# Fitting a nanobody to a tungstate transporter ATPase

The target is the ATPase component of a tungstate ABC transporter from Bacillota, possibly just one domain of it: MKIEVVNAVKEYAGRKVLDIEHMVFKEGSIYGILGLNGSGKSTLLQSIAGFNKLNEGEIIYDGKDFNKVKDKISMMTQRPLLFNCSAGENIIMGLKFRKTPRKTVDARFEKYIKYFNINEILNKNGKRLSGGETQKVALFRTVILESDVIILDEPTASMDIESTLASETLIKDIMEDKRTVIFVTHDFYQAERIADYVIFMDKGKIIEQGETDNIFNNPKNAKVKMMLNK

The starting binder is a nanobody: QVQLVESGGGLVQPGRSLRLSCAASGYDGRFLLAAWYRQAPGKQRELVASILSNGDTYYADSVKGRFTISRDNGKNTVYLQMNSLKPEDTAVYYCNVNFGRYWGQGTQVTVSS

Predicted complex (target, then binder):
Amino acid sequence: MKIEVVNAVKEYAGRKVLDIEHMVFKEGSIYGILGLNGSGKSTLLQSIAGFNKLNEGEIIYDGKDFNKVKDKISMMTQRPLLFNCSAGENIIMGLKFRKTPRKTVDARFEKYIKYFNINEILNKNGKRLSGGETQKVALFRTVILESDVIILDEPTASMDIESTLASETLIKDIMEDKRTVIFVTHDFYQAERIADYVIFMDKGKIIEQGETDNIFNNPKNAKVKMMLNK
Amino acid sequence: QVQLVESGGGLVQPGRSLRLSCAASGYDGRFLLAAWYRQAPGKQRELVASILSNGDTYYADSVKGRFTISRDNGKNTVYLQMNSLKPEDTAVYYCNVNFGRYWGQGTQVTVSS
């Protein structure tokens, strides 16, 4: 699904937190959104996911508005909340709400469980998981929906290195010609490893964007140079 | 209607073995997760072992190396092989599948001289 952001302004208490003239997310691609805290990254993801309204401008999804495509978009938020049920039930709950056939639920669970080492926790209540366990369940819950747009806000935060690398492999392995993956990370090396394109944000604006290797090997913006050389 | 039936419990001497079975009826899918729990008198129910649909297993420390969980992929049946039984293994053993959604009625295991 192609996503186009046009003259987008988002304000809170009179302060612009997004101010984006134009940007495009190409279908079949992984986009990494980077920048310092307070640069507007999570607000951009929330706007794309339909969690807030822009003050000005629009977001266009294959030439359509959000209401026409909302069932094809999934988001993992920065601090995911799990329901008061087992971790396993949290993972498949969205498929159940959609009345997905049991054979399809089983096949998708079996397809994705191999990326996670979570056997011990599947019967535990989702409210009693560690931060890393919560992140694994939330990522699995999001991916298992197999949406055309998958939005991930710091998906590997609180994970150990082995789980982080397995999750990165999962993100690459779920790619299809029409699927768009958009993720936010503070780990620039993670974006370098898995993103096809990167977008650097500062103060609600895009300050540099392009193919990951081009940007990481030859950044043009002074602030981007500083962030990548740190 | 999904029903789980545990079998294979009984009275045995310490050091002997039992094999528990849990068979599902009315379930037309695979067990995504199957688990054995136990509850001794006056204690809380505890996880003993579990097995994922991909074959990955988990064991509680108190049973590791003595108990083996396995599954028959063709019959929606899960087994618990219990070797080197100890008096502290005395409990009602419960089968659980699909993340706590379905429970059996339990089978008594008693280990005593």
């Amino acid at each position: 699904m192609k996503i186009e952001v046009v003259n987008a302004v988002k304000e809170y208490a009179g302060r612009k937190v997004l101010d984006i003239e134009h940007m495009v997310f190409k279908e079949g691609s992984i986009y990494g959104i980077l920048g310092l805290n307070g640069s507007g990254k999570s607000t951009l993801l929330q706007s794309i996911a339909g969690f807030n309204k822009l003050n000005e401008g629009e977001i266009i999804y294959d030439g359509k508005d959000f209401n026409k495509v909302k069932d094809k978009i999934s988001m993992m938020t920065q601090r995911p909340l799990l329901f008061n049920c087992s971790a396993g039930e949290n993972i498949i709950m969205g498929l159940k709400f959609r009345k997905t056939p049991r054979k399809t639920v089983d096949a998708r669970f079996e397809k994705y469980i191999k990326y996670f080492n979570i056997n011990e926790i599947l019967n535990k209540n989702g409210k009693r998981l560690s931060g890393g366990e919560t992140q694994k369940v939330a990522l699995f819950r999001t991916v298992i929906l197999e949406s055309d747009v998958i939005i991930l806000d710091e998906p590997t935060a609180s994970m150990d290195i082995e789980s982080t690398l397995a999750s990165e492999t999962l993100i690459k392995d779920i790619m299809e010609d029409k699927r768009t993956v958009i993720f936010v990370t503070h780990d620039f090396y993670q974006a370098e490893r898995i993103a096809d394109y990167v977008i650097f944000m500062d103060k609600g604006k895009i300050i540099e964007q392009g193919e990951t290797d081009n940007i990481f090997n030859n950044p043009k913006n002074a602030k981007v140079k500083m962030m990548l050389n740190k | 209607q999904v029903q789980l039936v545990e079998s294979g419990g009984g009275l045995v001497q310490p050091g002997r073995s039992l094999r528990l079975s849990c068979a599902a009826s009315g379930y037309d899918g695979r067990f995504l997760l199957a688990a054995w729990y136990r509850q001794a008198p006056g204690k809380q129910r505890e996880l003993v072992a579990s097995i994922l649909s991909n074959g990955d297993t988990y064991y509680a420390d108190s049973v590791k190396g003595r108990f083996t969980i396995s599954r028959d992929n063709g019959k929606n049946t899960v087994y618990l092989q219990m070797n080197s039984l100890k008096p502290e293994d005395t409990a009602v053993y419960y089968c659980n599948v699909n993340f706590g959604r379905y429970w059996g009625q339990g089978t008594q295991v008693t280990v005593s001289s």

The site is mostly helical. The target's I92, F109 and L122 offer hydrophobic surface, among acidic E89, D106, E110 and E120 and basic K96 and R102. Its loops supply S86 and N123. Numbering runs sequentially along each chain, not by an antibody scheme.

The structures and binding effects here may be plausible, but all are predictions and none is a measurement. Each step mutates the running best and is compared with it.

## CDR1 and the hydrophobic patch

Step 1 combines L33M and F99Y. The binder's L33 rests on target L122, while its F99 lies against G88, E89, I92, F109 and L122 and makes a backbone hydrogen bond to S86. The pair is predicted to weaken binding greatly, and the variant cannot be placed reliably. A hydroxyl may be unwelcome in the greasy surroundings of F99, but the methionine could also be responsible.

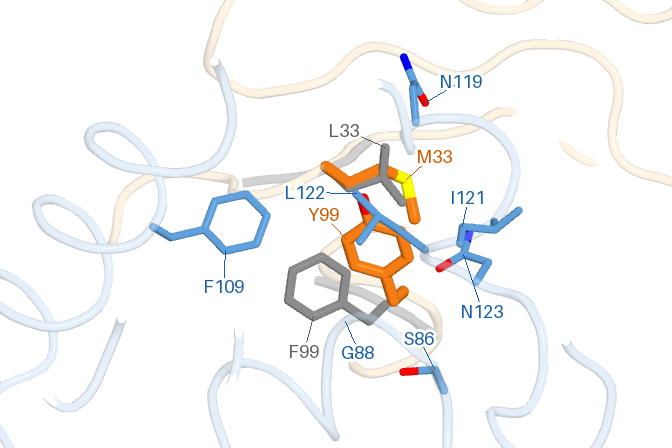
F99Y and L33M laid onto the earlier pose near target F109 and L122, with old side chains gray, new ones orange and target residues blue. Here and below, any dashes link polar atoms that lie close in one sampled model; the text goes by what most predictions agree on, which may be fewer bonds.

Step 2 pairs R30S with L33Y. The binder's R30 has a salt bridge to target E110 and a backbone hydrogen bond to D106, and L33 touches L122. The result is a better predicted binder and becomes the running best.

S30 has no lasting partner, and Y33 keeps the L122 contact. Elsewhere, the binder's L32 reaches target E110, Y37 settles against N123 and L47 meets N119, while S50 and L52 let go of N119 and L52 leaves I113. The gain may come from this reseating, though the step cannot separate the two mutations.

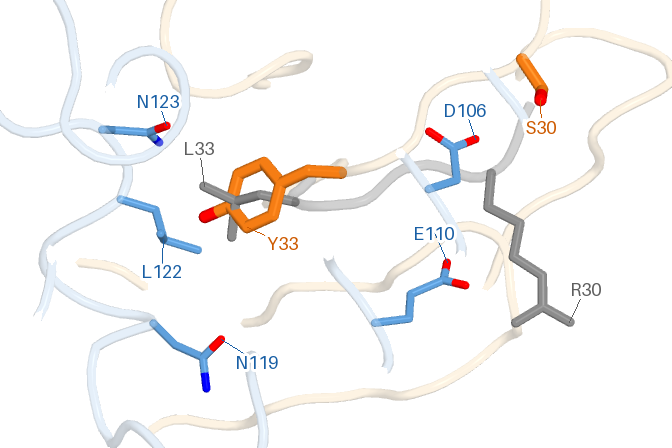
L33Y and R30S with target D106, E110, N119, L122 and N123.

## CDR2 and the acidic helix

Step 3 is N54D. The binder's N54 leans on target E110 and hydrogen-bonds to it through the backbone. The modelled interaction gets much weaker, with no dependable pose. Aspartate is about the size of asparagine, so the likely trouble is a negative charge beside a glutamate.

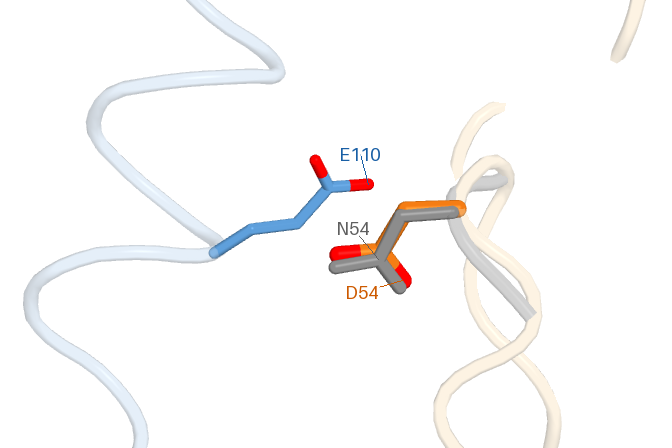
N54D laid onto the earlier pose beside target E110.

Step 4, S53R, replaces a serine that hydrogen-bonds to target E110 through both backbone and side chain. The variant scores below the running best. R53 forms salt bridges with target D106 and E110, but the binder's L52 loses F109 and E110, and L47 loses N119. The long side chain seems to gain its charge pairs at the expense of a close fit.

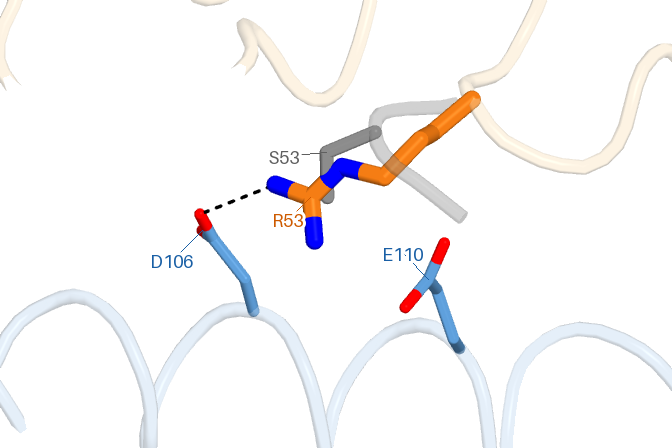
S53R with target D106 and E110.

## The surface around F109 and L122

Step 5 makes F99L alone. The binder's F99 now nestles among target G88, I92, F109 and L122, with its backbone bonded to S86. This is a far poorer predicted binder, and its position on the target is uncertain. Leucine is hydrophobic too, but probably cannot fill the space as a broad, flat ring does.

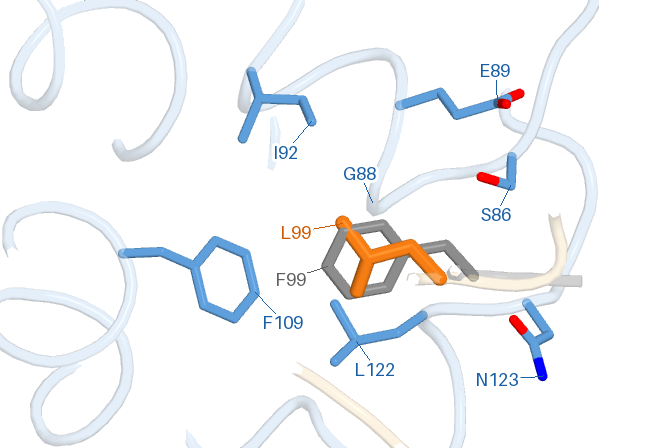
F99L among target G88, I92, F109 and L122.

In step 6, Y33F removes the hydroxyl from the binder's ring against target L122. The mutation is predicted to diminish binding. F33 touches L122 and N123, and the binder's L52 regains I113, but L32 and L52 lose E110 and L47 loses N119. The hydroxyl has no evident hydrogen-bond partner on the target, so it may help indirectly, by influencing how the binder sits.

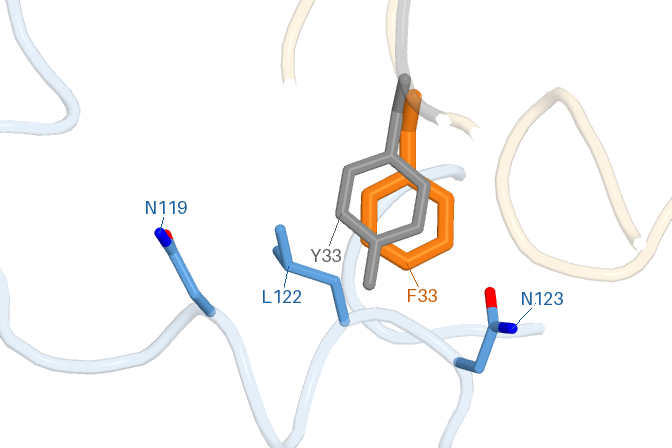
Y33F with target N119, L122 and N123.

Step 7 tries L32Y, at a leucine lying against target D106, F109 and E110. Predicted binding weakens sharply, and no trustworthy pose emerges. A rigid aromatic ring may be too bulky for this spot on the helix.

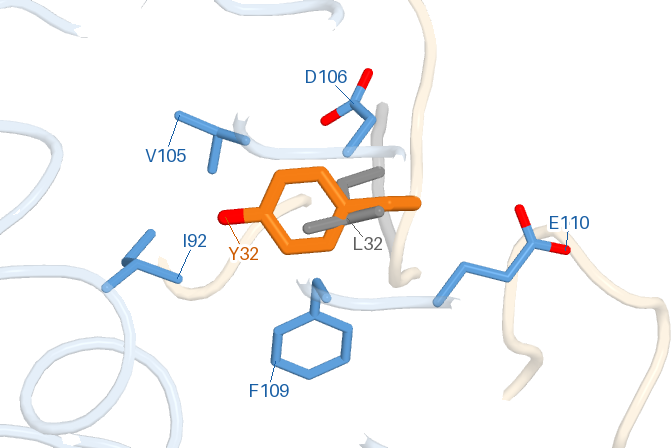
L32Y near target I92, D106, F109 and E110.

## The charged rim

Step 8 is N98Y, at a binder asparagine with no stable contact on the target. The modelled interaction gets stronger, and Y98 joins the running best. Its ring lies against target E89 and K96, and the binder's R101 is no longer close to the like-charged K96. Both added contact surface and reduced repulsion could contribute.

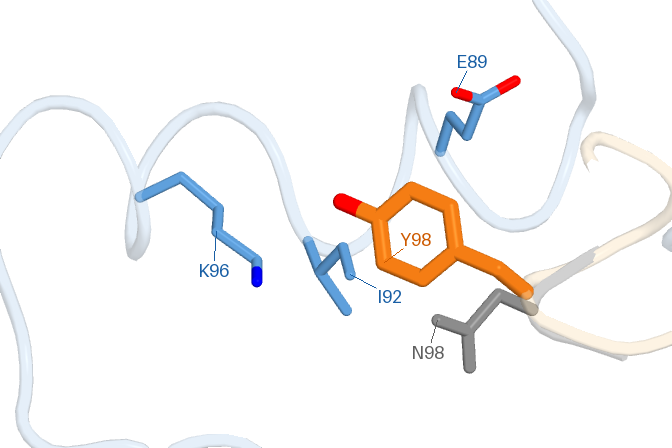
N98Y with target E89, I92 and K96.

Step 9, S30D, changes a serine that only grazes target R102. The variant scores far below the running best. D30 likewise just brushes R102, so the contacts do not explain the drop. The target's acidic D106 and E110 might disfavor more negative charge on this loop.

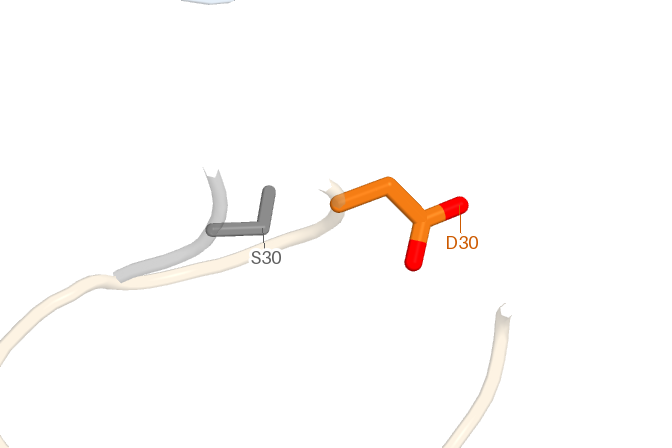
S30D, with no target residue close enough to draw.

Step 10 makes R101Q, where the binder's arginine now forms a salt bridge with target E89. This is predicted to weaken binding substantially. Q101 makes only glancing contact with E89 and K96. The binder's Y33 gains target N123, but D28 loses its backbone bond to R102 and L52 loses E110. Removing the positive charge beside E89 is a plausible cause.

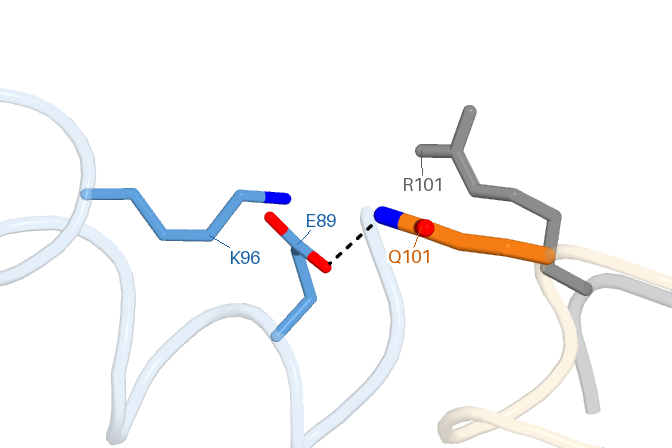
R101Q with target E89 and K96.

## CDR1 along the helices

Step 11 combines L32F and Y33F. The binder's L32 contacts target D106, F109 and E110, and Y33 contacts L122. The modelled interaction becomes far weaker, with no settled pose. Y33F was already unfavorable alone, and a ring at 32 may crowd the helix as suspected for L32Y, but their shares here are unknown.

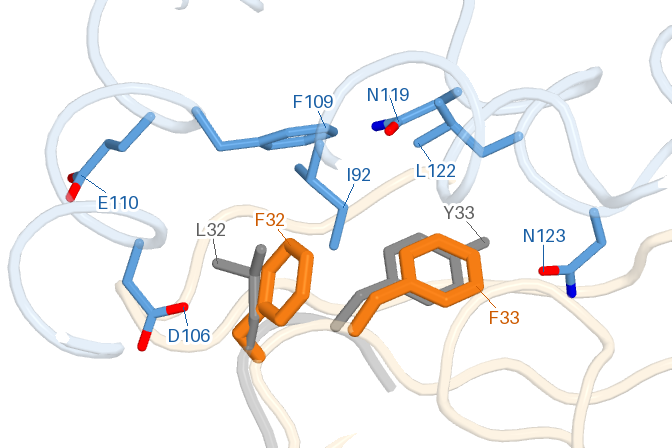
L32F and Y33F near target D106, F109, E110 and L122.

Step 12 brings D28E and Y33G. The binder's D28 has a backbone hydrogen bond to target R102, while Y33 covers L122. Together they give a much poorer predicted binder that cannot be reliably positioned. Glycine leaves no side chain for L122 and may loosen the loop, although D28E could contribute too.

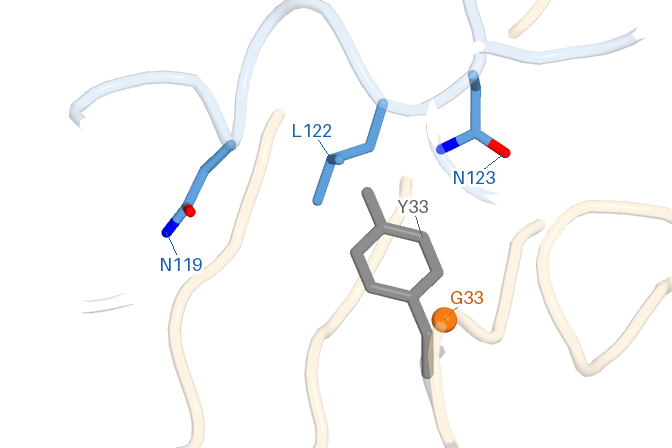
Y33G near target N119, L122 and N123.

## CDR3 near N123 and E89

Step 13, N96S, shortens a binder residue that hydrogen-bonds to target N123. It is predicted to boost binding and is carried forward. S96 keeps the hydrogen bond, and the contacts show no clear reason for the gain. Serine may make the same bond with less crowding.

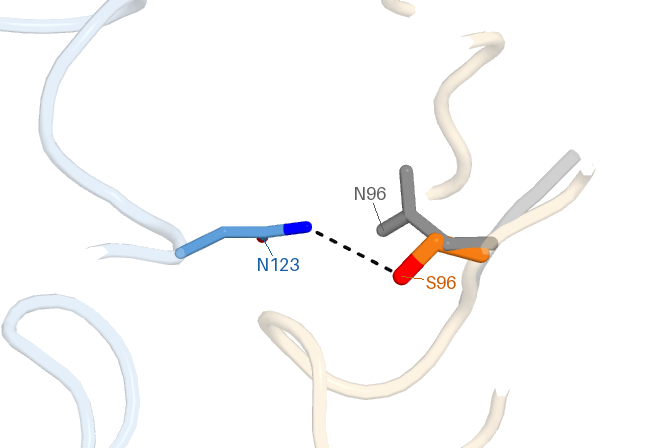
N96S with target N123.

Step 14 is R101I. In the current running best, the binder's R101 only skims target E89. The variant scores well below that design. I101 presses against E89, and the binder's S53 loses its backbone bond to E110. Both glutamine and isoleucine remove the charge, which suggests that arginine's attraction to E89 matters even without a steady salt bridge.

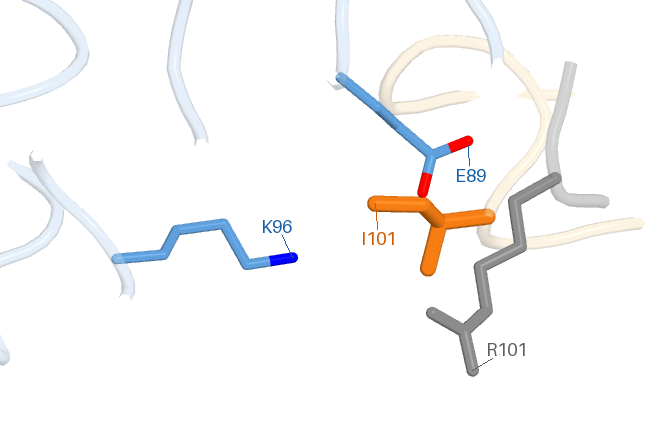
R101I with target E89 and K96.

## The flanks near R102 and E120

Step 15, S30R, restores the starting arginine in place of a serine that lightly touches target R102. The reversal is predicted to diminish binding greatly. R30 does not recover its salt bridge or find another lasting partner. The binder's Y33 gains target N119 and N123, and S50 bonds to N119 again, but L52, S53 and N54 each lose a contact with E110.

This partly undoes the reseating of step 2, suggesting that R30S helped there. With aspartate also disfavored, position 30 seems to suit a small, neutral residue.

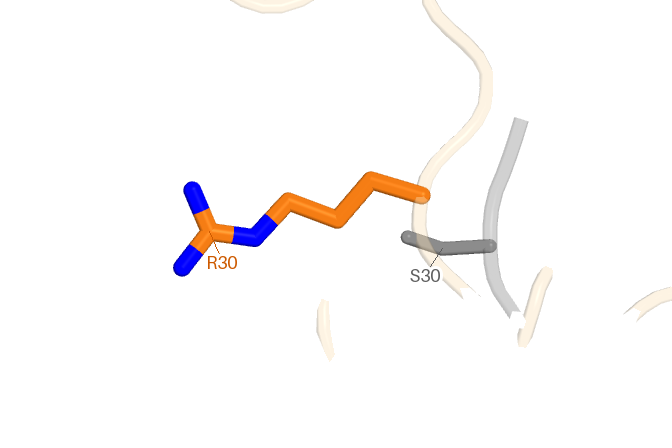
S30R, with no target residue near enough to be shown.

Step 16 makes Y58S. The binder's Y58 lies across target N119 and E120 and hydrogen-bonds to E120. The modelled interaction gets much weaker. S58 scarcely reaches E120, and the binder's L52 and S53 lose contacts with E110. Serine keeps a hydroxyl but apparently lacks the reach and surface to support this flank.

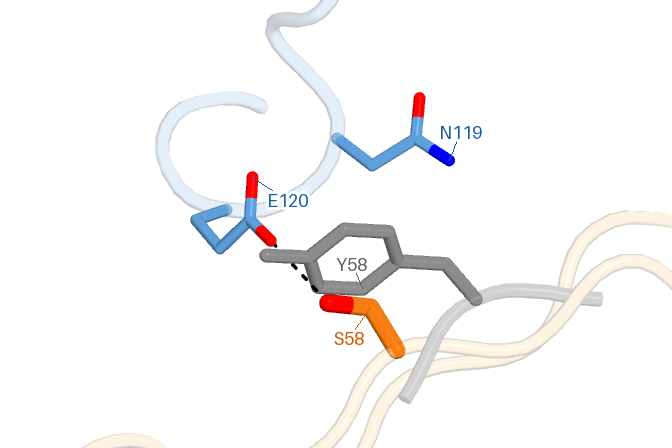
Y58S with target N119 and E120.

## What the target wants

The best design overall comes from step 13. It carries R30S, L33Y, N96S and N98Y, and is a far better predicted binder than the start, with a confidently modelled interface.

Its sequence is: QVQLVESGGGLVQPGRSLRLSCAASGYDGSFLYAAWYRQAPGKQRELVASILSNGDTYYADSVKGRFTISRDNGKNTVYLQMNSLKPEDTAVYYCSVYFGRYWGQGTQVTVSS

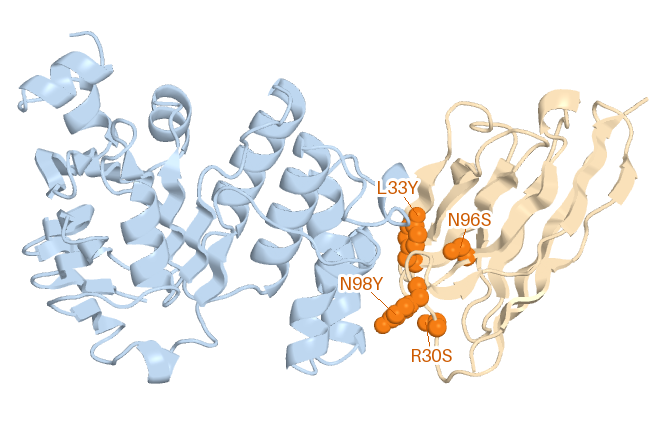
The final complex, with the target pale blue, the binder pale orange and side chains that differ from the start as orange spheres.

The predictions favor a hydrophobic center, with the binder's F99 among target I92, F109 and L122, a leucine at 32 against F109, and a tyrosine at 33 on L122. Tyrosines also suit the edges, where ring and hydroxyl can both work: Y58 meets target N119 and E120, and Y98 hydrogen-bonds to K96 in the final model.

Compact, neutral polar residues are favored for hydrogen bonding, with the binder's S53 and N54 at target E110 and S96 at N123, which Y37 and the G100 backbone also hold. Position 30 does best as serine, and 101 as a positively charged arginine near target E89.

The predictions argue against aromatic bulk at binder position 32, trimming the side chains at 33, 58 or 99, negative charge at 30 or 54, and neutralizing 101. They also disfavor arginine at 30 or 53, where a possible salt bridge appears to be worth less than the close fit of CDR2 against the target's E110.